# Mutating a minibinder against a putative 6-carboxytetrahydropterin synthase

The target is a putative viral 6-carboxytetrahydropterin synthase, or possibly one domain of it: MGKHTVIRYHDFCAGHTVTGHESKCKHLHGHNYRVHFHVRVREDLVTTNLDAVGRVIDFSVVKQLLCNWLEHQWDHKFLINKDDPRLAHLLEADSGSLVICNFNPTAENMAEYLVEVVGPAALEATDVELYGVELEETRKCSVTYFK

The starting design is a 90-residue minibinder: MRRRRRRLGEEAIKEVLRQLKKKGYNEAEVRAIIQRLMSIMSLPGSIAVAHTRVLLREFGITRSSEDLEDLVEFVRTSSEDEIMALFRRL

Structure prediction before any mutation:
């Protein structure tokens, strides 16, 4: 029997740098990201049910809990690994722009982080889970992470 | 009542600050993290609590919904400098 998955995408722009990279990714740079959030009813519920009006969840809840999280936390920000030796200099230049990560902010790690950390915490009080994401880093390149 | 709730919120944010210090974050890094936390405070009640839960989970911190409500209220009624003063005292 099939399960319904609702999808909402959200665009944000962010800078990042990848610690220890030998090529272009070691430089400070940015992307226009698009995240497709794949949301479904949590597996620990007895049945794969729609709500009383036939929905997995109101799309506005996905917007408020996931899309707006990106708007407030990553959009127009610069992601940098805590262990990057340039962190101290960037903090002096513009601390308000930084997101200090405890991971190297590659597209792969960012996608995994959204699914494994952001989703469960943001959706804890709901009947749904973030089942996976597709993270588009450029028009040609994307990464997926699904549970 | 308000004094008790504020004291509970202050203790909750102090615990977050202790965890950050224990993990080796310095004052400049903590200020950047607190700025992220303060950006959440413009959001409506339950959304602010959910986003705060996310931020704390980034640092391995799990708190009850009641504790998060108290923490959010404390942060909403505090300045960045007041919170950083708490960090310096720890």
């Amino acid at each position: 029997m099939g399960k319904h998955t609702v999808i909402r995408y959200h665009d944000f722009c962010a800078g990042h740098t990848v610690t220890g990279h030998e090529s272009k990714c070691k430089h400070l740079h940015g992307h226009n990201y698009r995240v497709h959030f794949h949301v479904r009813v949590r597996e620990d519920l007895v049945t794969t049910n729609l709500d009383a009006v036939g929905r997995v969840i109101d799309f506005s809840v996905v917007k408020q809990l996931l899309c707006n999280w990106l708007e407030h936390q990553w959009d127009h920000k610069f992601l940098i690994n805590k262990d990057d030796p340039r962190l101290a200099h960037l903090l002096e230049a513009d601390s308000g722009s930084l997101v200090i990560c405890n991971f190297n902010p590659t597209a792969e790690n960012m996608a995994e982080y959204l699914v494994e950390v952001v989703g469960p915490a943001a959706l804890e009080a709901t009947d749904v889970e973030l089942y996976g994401v597709e993270l588009e880093e450029t028009r040609k390149c994307s990464v997926t992470y699904f549970k | 009542m308000r004094r008790r709730r504020r004291r509970l919120g202050e203790e909750a944010i102090k615990e977050v600050l202790r965890q950050l210090k224990k993990k080796g974050y310095n004052e400049a890094e903590v200020r950047a993290i607190i700025q992220r936390l303060m950006s959440i405070m413009s959001l409506p009640g339950s959304i602010a609590v959910a986003h705060t839960r996310v931020l704390l989970r980034e640092f391995g911190i799990t708190r009850s919904s009641e504790d998060l409500e108290d923490l959010v209220e404390f942060v909403r009624t505090s300045s960045e400098d007041e919170i950083m003063a708490l960090f310096r005292r720890l």

The binder's helix 2 lies along target Q73, L87, L91, G96 and I100. Its helix 3 covers a largely hydrophobic patch around target L65, W69, V118, A121 and A122, flanked by Y113 and the acidic E124. The loop between these helices meets target H72.

Every structure and every effect on binding here is computed, not measured.

## K23->S and R57->I

True or false: this pair would boost the binder's predicted affinity.

Result: False; predicted affinity goes down, so the starting design stays.

Isoleucine keeps binder R57's contact with target A121 but cannot form its salt bridge to target E124. Position 23 only grazes target K82 either way. Binder E29 also loses its salt bridge to target K82, so the cost may have several sources.

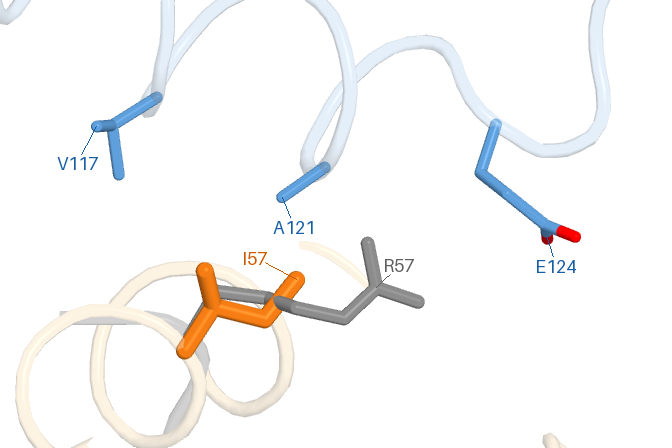
R57->I beside target V117, A121 and E124, with the old side chain gray, the new one orange and the target's residues blue. Only one of the repeated predictions is pictured each time, with dashes for its possible hydrogen bonds; a bond that most other predictions lack is treated as absent in the text.

## S39->D and E58->M

May I ask whether this mutant is predicted to bind less or more avidly than the starting design?

Result: More avidly, in the model. It becomes the best design so far.

Binder S39 hydrogen-bonds to target Q73, whereas D39 forms a salt bridge with target K77. Binder M58 gives up glutamate's hydrogen bond to target Y113 but rests against target C101, N102, F103 and Y113. Both the charge pairing and the broader packing plausibly help, though their shares are unknown.

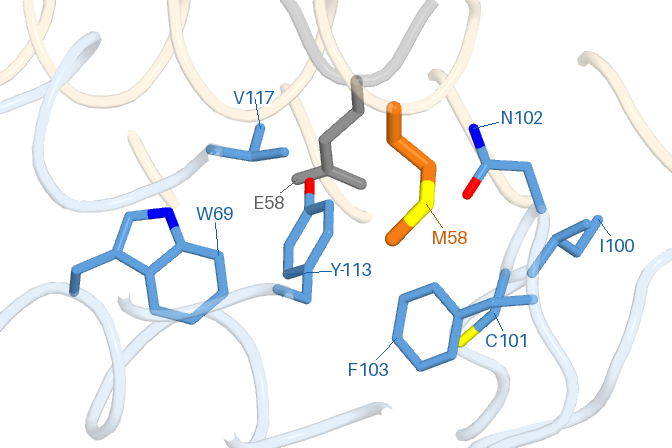
E58->M among target residues including C101, N102, F103 and Y113.

## E29->L and R53->H

Should these go into the affinity-maturation round?

Result: No; they are predicted to undermine binding severely.

Binder L29 touches target L87, L91 and I100, just as glutamate does. Binder H53 trades arginine's salt bridge with target E124 for a hydrogen bond and loses the bond to target A121's backbone. Binder R57's salt bridge goes too, so lost charge pairing is a likely cause.

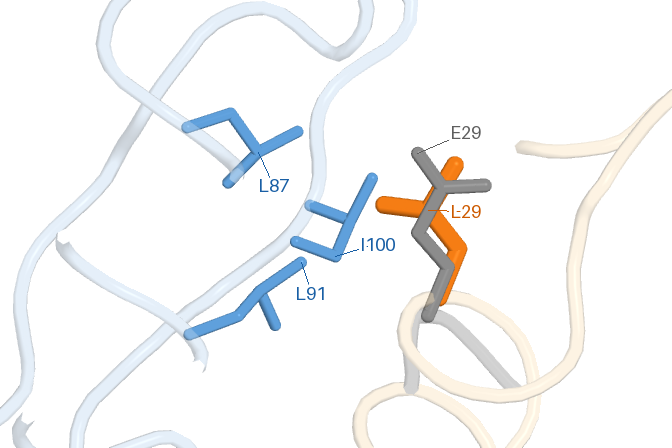
E29->L beside target L87, L91 and I100.

## I33->V

Could you describe how this mutant fares against the best design so far?

Result: Its predicted binding is about equal, and I33 stays.

Binder I33, in helix 2, only brushes target I100, and the shorter valine makes no lasting contact. That glancing touch seems to be worth little.

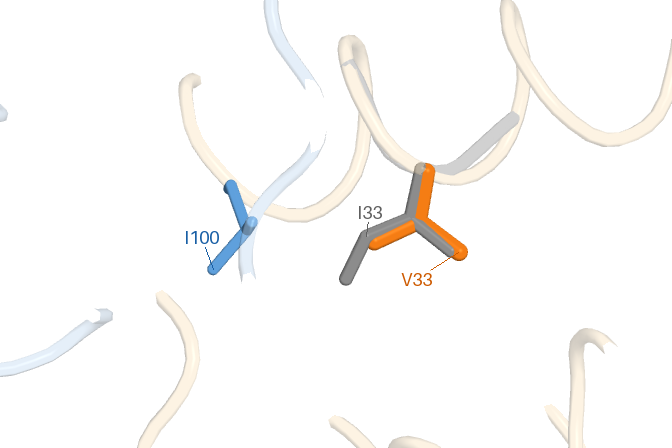
I33->V near target I100.

## R3->E

True or false: this charge reversal would raise predicted affinity.

Result: False; predicted affinity stays about level, and R3 is kept.

Position 3 lies in helix 1, away from the interface, and neither side chain engages the target.

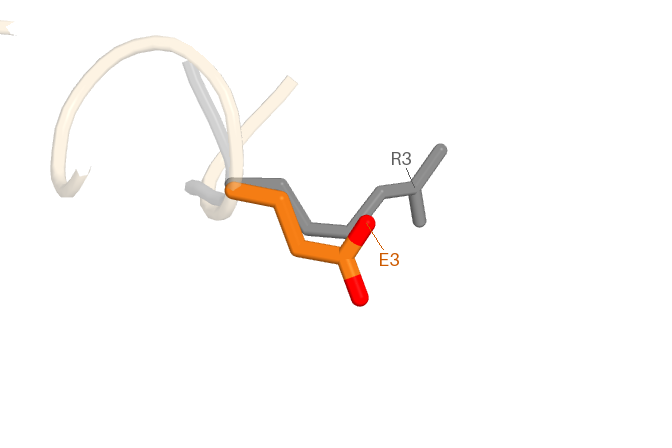
R3->E, with no target residue close enough to draw.

## A50->N

Would you expect this mutant to bind less or more avidly than the best design so far?

Result: Less avidly, by prediction.

Binder A50, in helix 3, lightly touches target L65, A121 and A122. Asparagine adds a hydrogen bond to A122's backbone, but binder I47 leaves target L65, and binder H51 loses its bonds to the backbone of target Q64 and L65. The extra bulk probably unseats these neighbors.

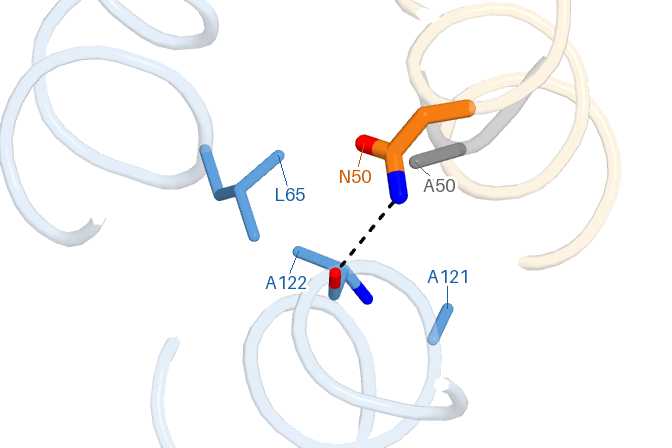
A50->N beside target L65, A121 and A122.

## R36->D and V54->W

Should this pair be carried forward?

Result: No; modelled binding is far weaker.

Binder R36 hydrogen-bonds to the backbone of target S95, G96 and L98, while binder V54 nestles among target W69, V118, A121 and A122. The mutant cannot be placed reliably on the target, so its contacts are unknown. Tryptophan may overfill valine's niche, and aspartate may sit poorly beside backbone carbonyls.

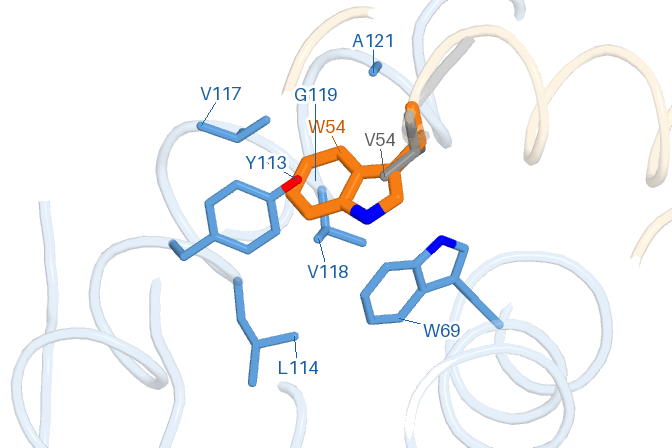
V54->W, laid onto the earlier design's pose, among target residues including W69, Y113, V118 and A121.

## A28->K and D39->P

How does this mutant fare?

Result: It fares worse in predicted binding.

Binder K28 swaps alanine's contact with target L91 for a salt bridge to target E92. Binder P39 forfeits the salt bridge to target K77, and binder I40 slips off target Q73. Proline may also distort helix 2, and these costs seem to outweigh the new charge pair.

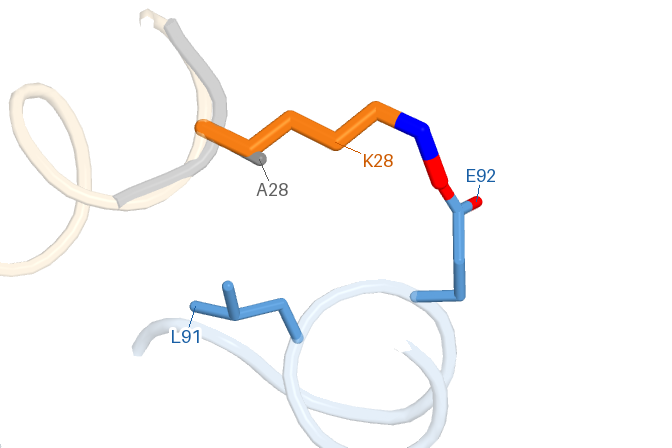
A28->K beside target L91 and E92.

## R36->M

True or false: methionine here would boost computed affinity.

Result: False; computed affinity falls sharply.

Binder M36 keeps the main-chain hydrogen bond to target Q73 and leans on target V99, but cannot make arginine's bonds to target S95, G96 and L98. Binder Q35, I47 and H51 also shed contacts. The contacts alone do not show which change makes the drop so large.

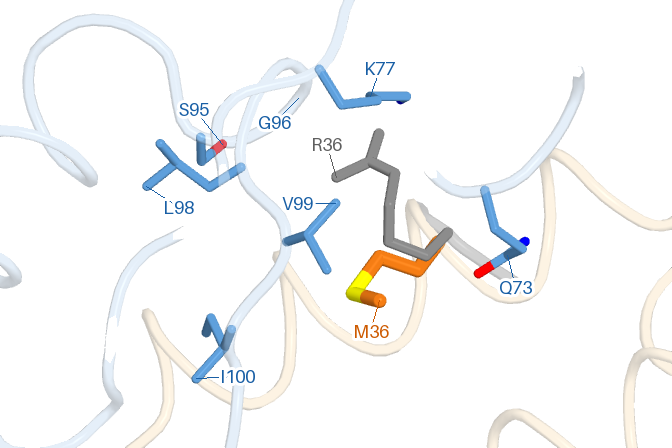
R36->M among target residues including Q73, S95, G96, L98 and V99.

## L43->E

May I ask whether this mutant is modelled to bind less or more avidly?

Result: More avidly, by prediction. E43 joins D39 and M58 in the best design so far.

Both side chains at this loop position lie against target H72, and binder I47 loses a contact with target Q64, so the contacts do not explain the gain. Glutamate may simply suit the polar surroundings of a histidine better than leucine does.

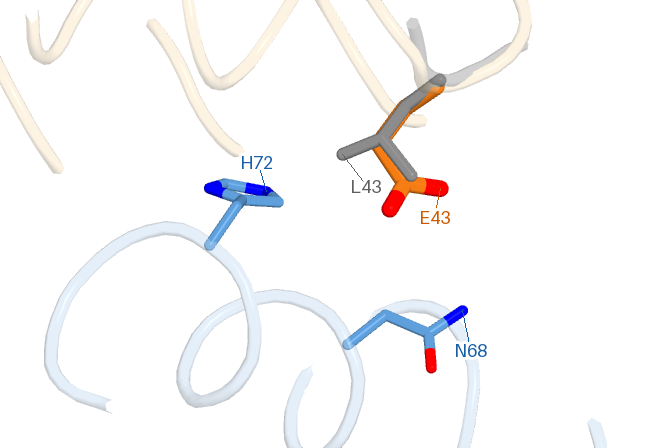
L43->E beside target N68 and H72.

## A50->V

Does this mutation belong in the affinity-maturation round?

Result: No; it is predicted to undermine binding.

Valine presses on target L65 and A122, which alanine only skims. However, binder I47 loses target L65, and binder M58 loses its packing against target C101 and N102. As with asparagine, a larger residue seems to disturb the seating of helix 3.

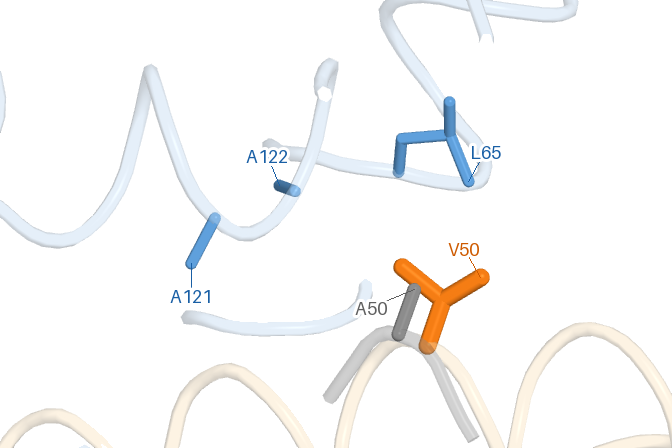
A50->V beside target L65, A121 and A122.

## V54->A and M58->E

Could you say how this pair compares with the best design so far?

Result: It fares worse in modelled binding.

Binder A54 scarcely reaches target W69, V118, A121 and A122, where valine fits snugly. Binder E58 still meets target Y113 but lacks methionine's packing against target C101, N102 and F103. Both mutations thin the nonpolar contact of helix 3, which probably accounts for the decline.

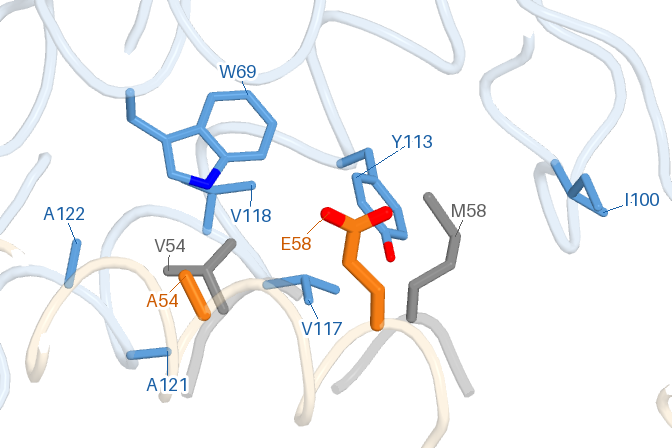
M58->E and V54->A among target residues including W69, Y113, V118, A121 and A122.

## A28->E and A50->N

True or false: these two would improve predicted affinity.

Result: False; predicted affinity drops steeply.

Binder E28 touches target L91 as alanine does. Binder N50 again bonds to target A122's backbone, while binder I47 loses target L65 and binder H51 loses target N68. The drop exceeds that of A50->N alone, perhaps because E28 adds negative charge near target E92, though the parent design also differs.

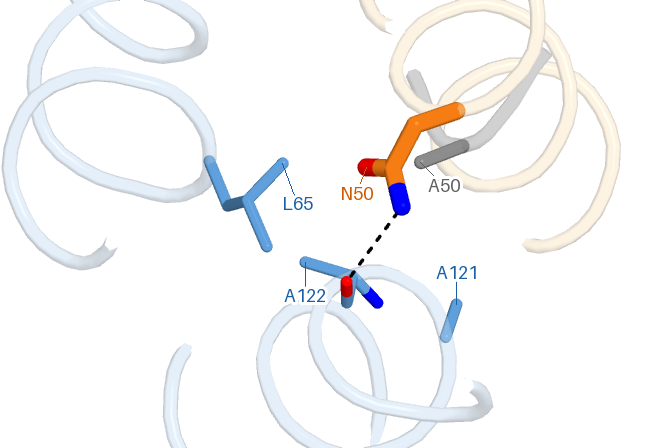
A50->N beside target L65, A121 and A122.

## Q35->N

Would you expect this mutant to bind less or more avidly?

Result: About equally avidly, in the model, so Q35 stays.

Binder Q35, in helix 2, hydrogen-bonds to target S95 and the backbone of G96. The shorter asparagine hardly reaches either, which suggests that these bonds add little, perhaps because water can replace them.

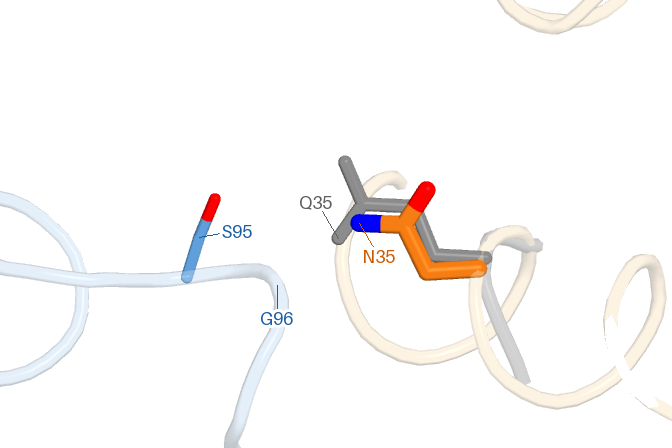
Q35->N beside target S95 and G96.

## Q35->M and A50->G

Should these go into the affinity-maturation round?

Result: No; they are expected to weaken binding.

Binder M35 replaces glutamine's hydrogen bonds with packing against target G96. Binder G50 retains only a faint touch on target A121, and binder H51 loses its bond to target Q64 and its contact with N68. Since position 35's bonds seem dispensable, glycine loosening helix 3 is a reasonable suspect, though it is not tested alone.

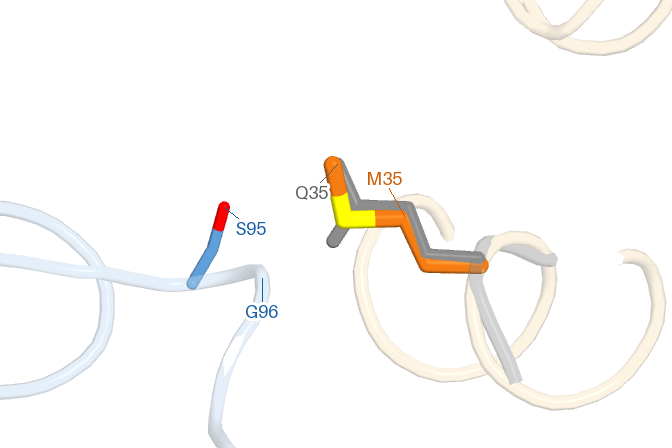
Q35->M beside target S95 and G96.

## R36->A

How does this mutant fare against the best design so far?

Result: It fares about equally in predicted binding, and R36 is kept.

Binder A36 retains the main-chain bond to target Q73. It loses arginine's bonds to target S95, G96 and L98, but also removes a positive charge from beside target K77, and these effects may cancel. Those lost bonds therefore cannot by themselves explain the methionine result.

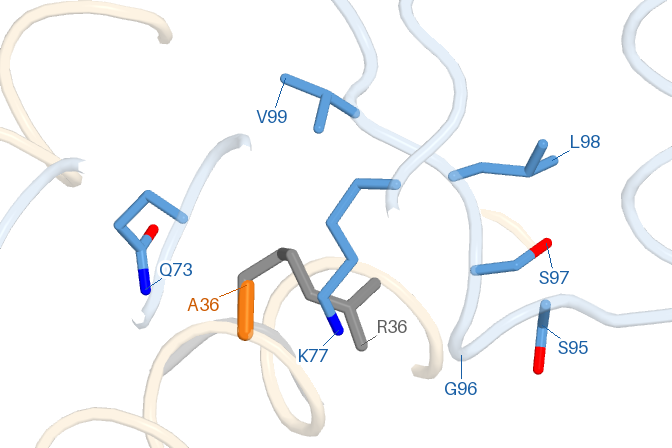
R36->A among target residues including Q73, K77, S95, G96 and L98.

## H51->Y

True or false: tyrosine here would boost modelled affinity.

Result: False; modelled affinity goes down.

Binder H51, in helix 3, bonds to the backbone of target Q64 and L65 and lies against N68 and W69. Tyrosine moves one bond from target L65 to W69 and adds packing with L65 and H72, while binder I47 loses its hold on target L65. The larger ring touches more but seems to fit less well.

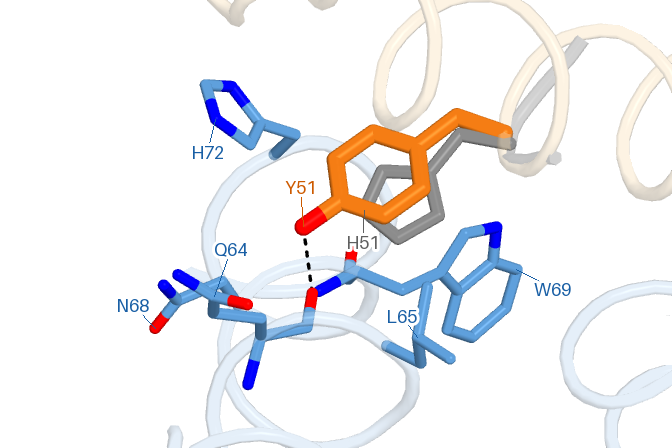
H51->Y among target Q64, L65, N68, W69 and H72.

## D39->S and E43->L

May I ask whether restoring these starting residues gives less or more avid predicted binding?

Result: Far less avid, by prediction.

Binder S39 loses the salt bridge to target K77 and only grazes target H72 and Q73. Binder L43 touches target H72 as glutamate does. Leucine is already known to be less favored here, and the size of the drop suggests that the salt bridge matters too.

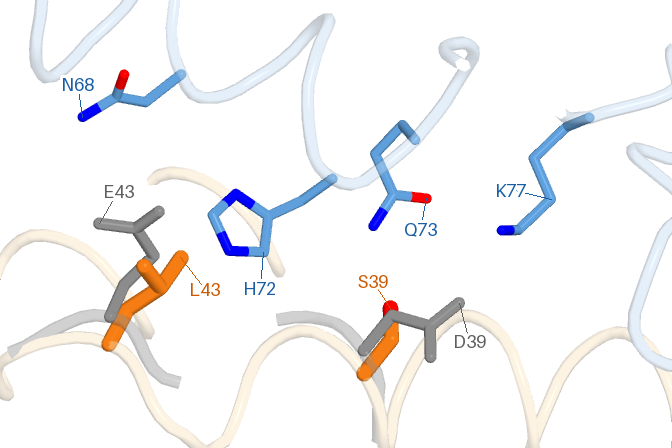
D39->S and E43->L beside target N68, H72, Q73 and K77.

## R36->K and R57->H

Should this pair be carried forward?

Result: No; it is predicted to weaken binding greatly.

Binder K36 preserves arginine's bonds to target G96 and L98, though not S95. Binder H57 shifts from target A121 to V117 and loses the salt bridge to target E124, while binder R53 loses its bond to target A121. Disruption around target E124 is again a plausible cause, but lysine may contribute.

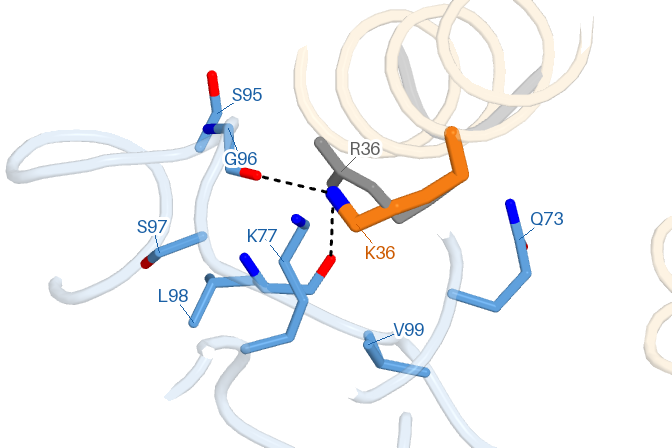
R36->K among target residues including Q73, K77, G96, L98 and V99.

## What this target wants from a binder

The best design overall carries S39->D, L43->E and E58->M, and is predicted to bind far better than the start: MRRRRRRLGEEAIKEVLRQLKKKGYNEAEVRAIIQRLMDIMSEPGSIAVAHTRVLLRMFGITRSSEDLEDLVEFVRTSSEDEIMALFRRL

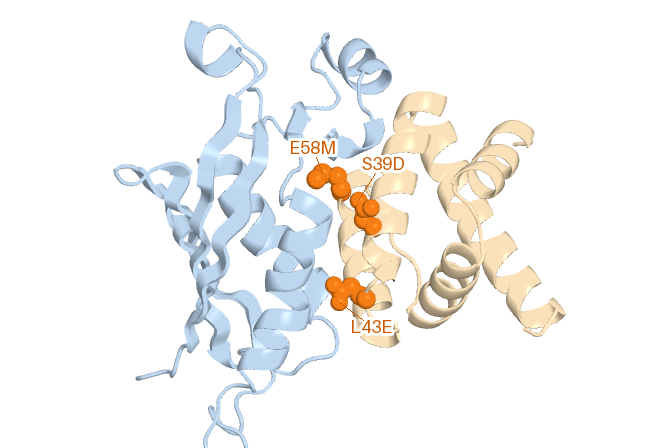
The final complex, with the target pale blue, the binder pale orange and the side chains of S39->D, L43->E and E58->M as orange spheres.

The predictions favor a closely fitted helix 3, with binder V54 in the hollow by target W69 and V118, and M58 against target C101 to F103 and Y113. They also favor a small alanine at binder position 50 and a histidine at 51 that bonds to the target's backbone.

Around this core they favor complementary charges: binder R53 and R57 facing target E124, and binder D39 facing target K77. The evidence for these, as for V54 and M58, comes from paired mutations, whereas the gain from binder E43 beside target H72 is seen alone.

The predictions tolerate R3->E, I33->V, Q35->N and R36->A, but strongly disfavor methionine at 36. They argue against extra bulk at 50 or 51, even when it adds contacts. Less directly, they argue against resizing V54, placing proline at 39 or glycine at 50, and replacing either arginine that faces target E124.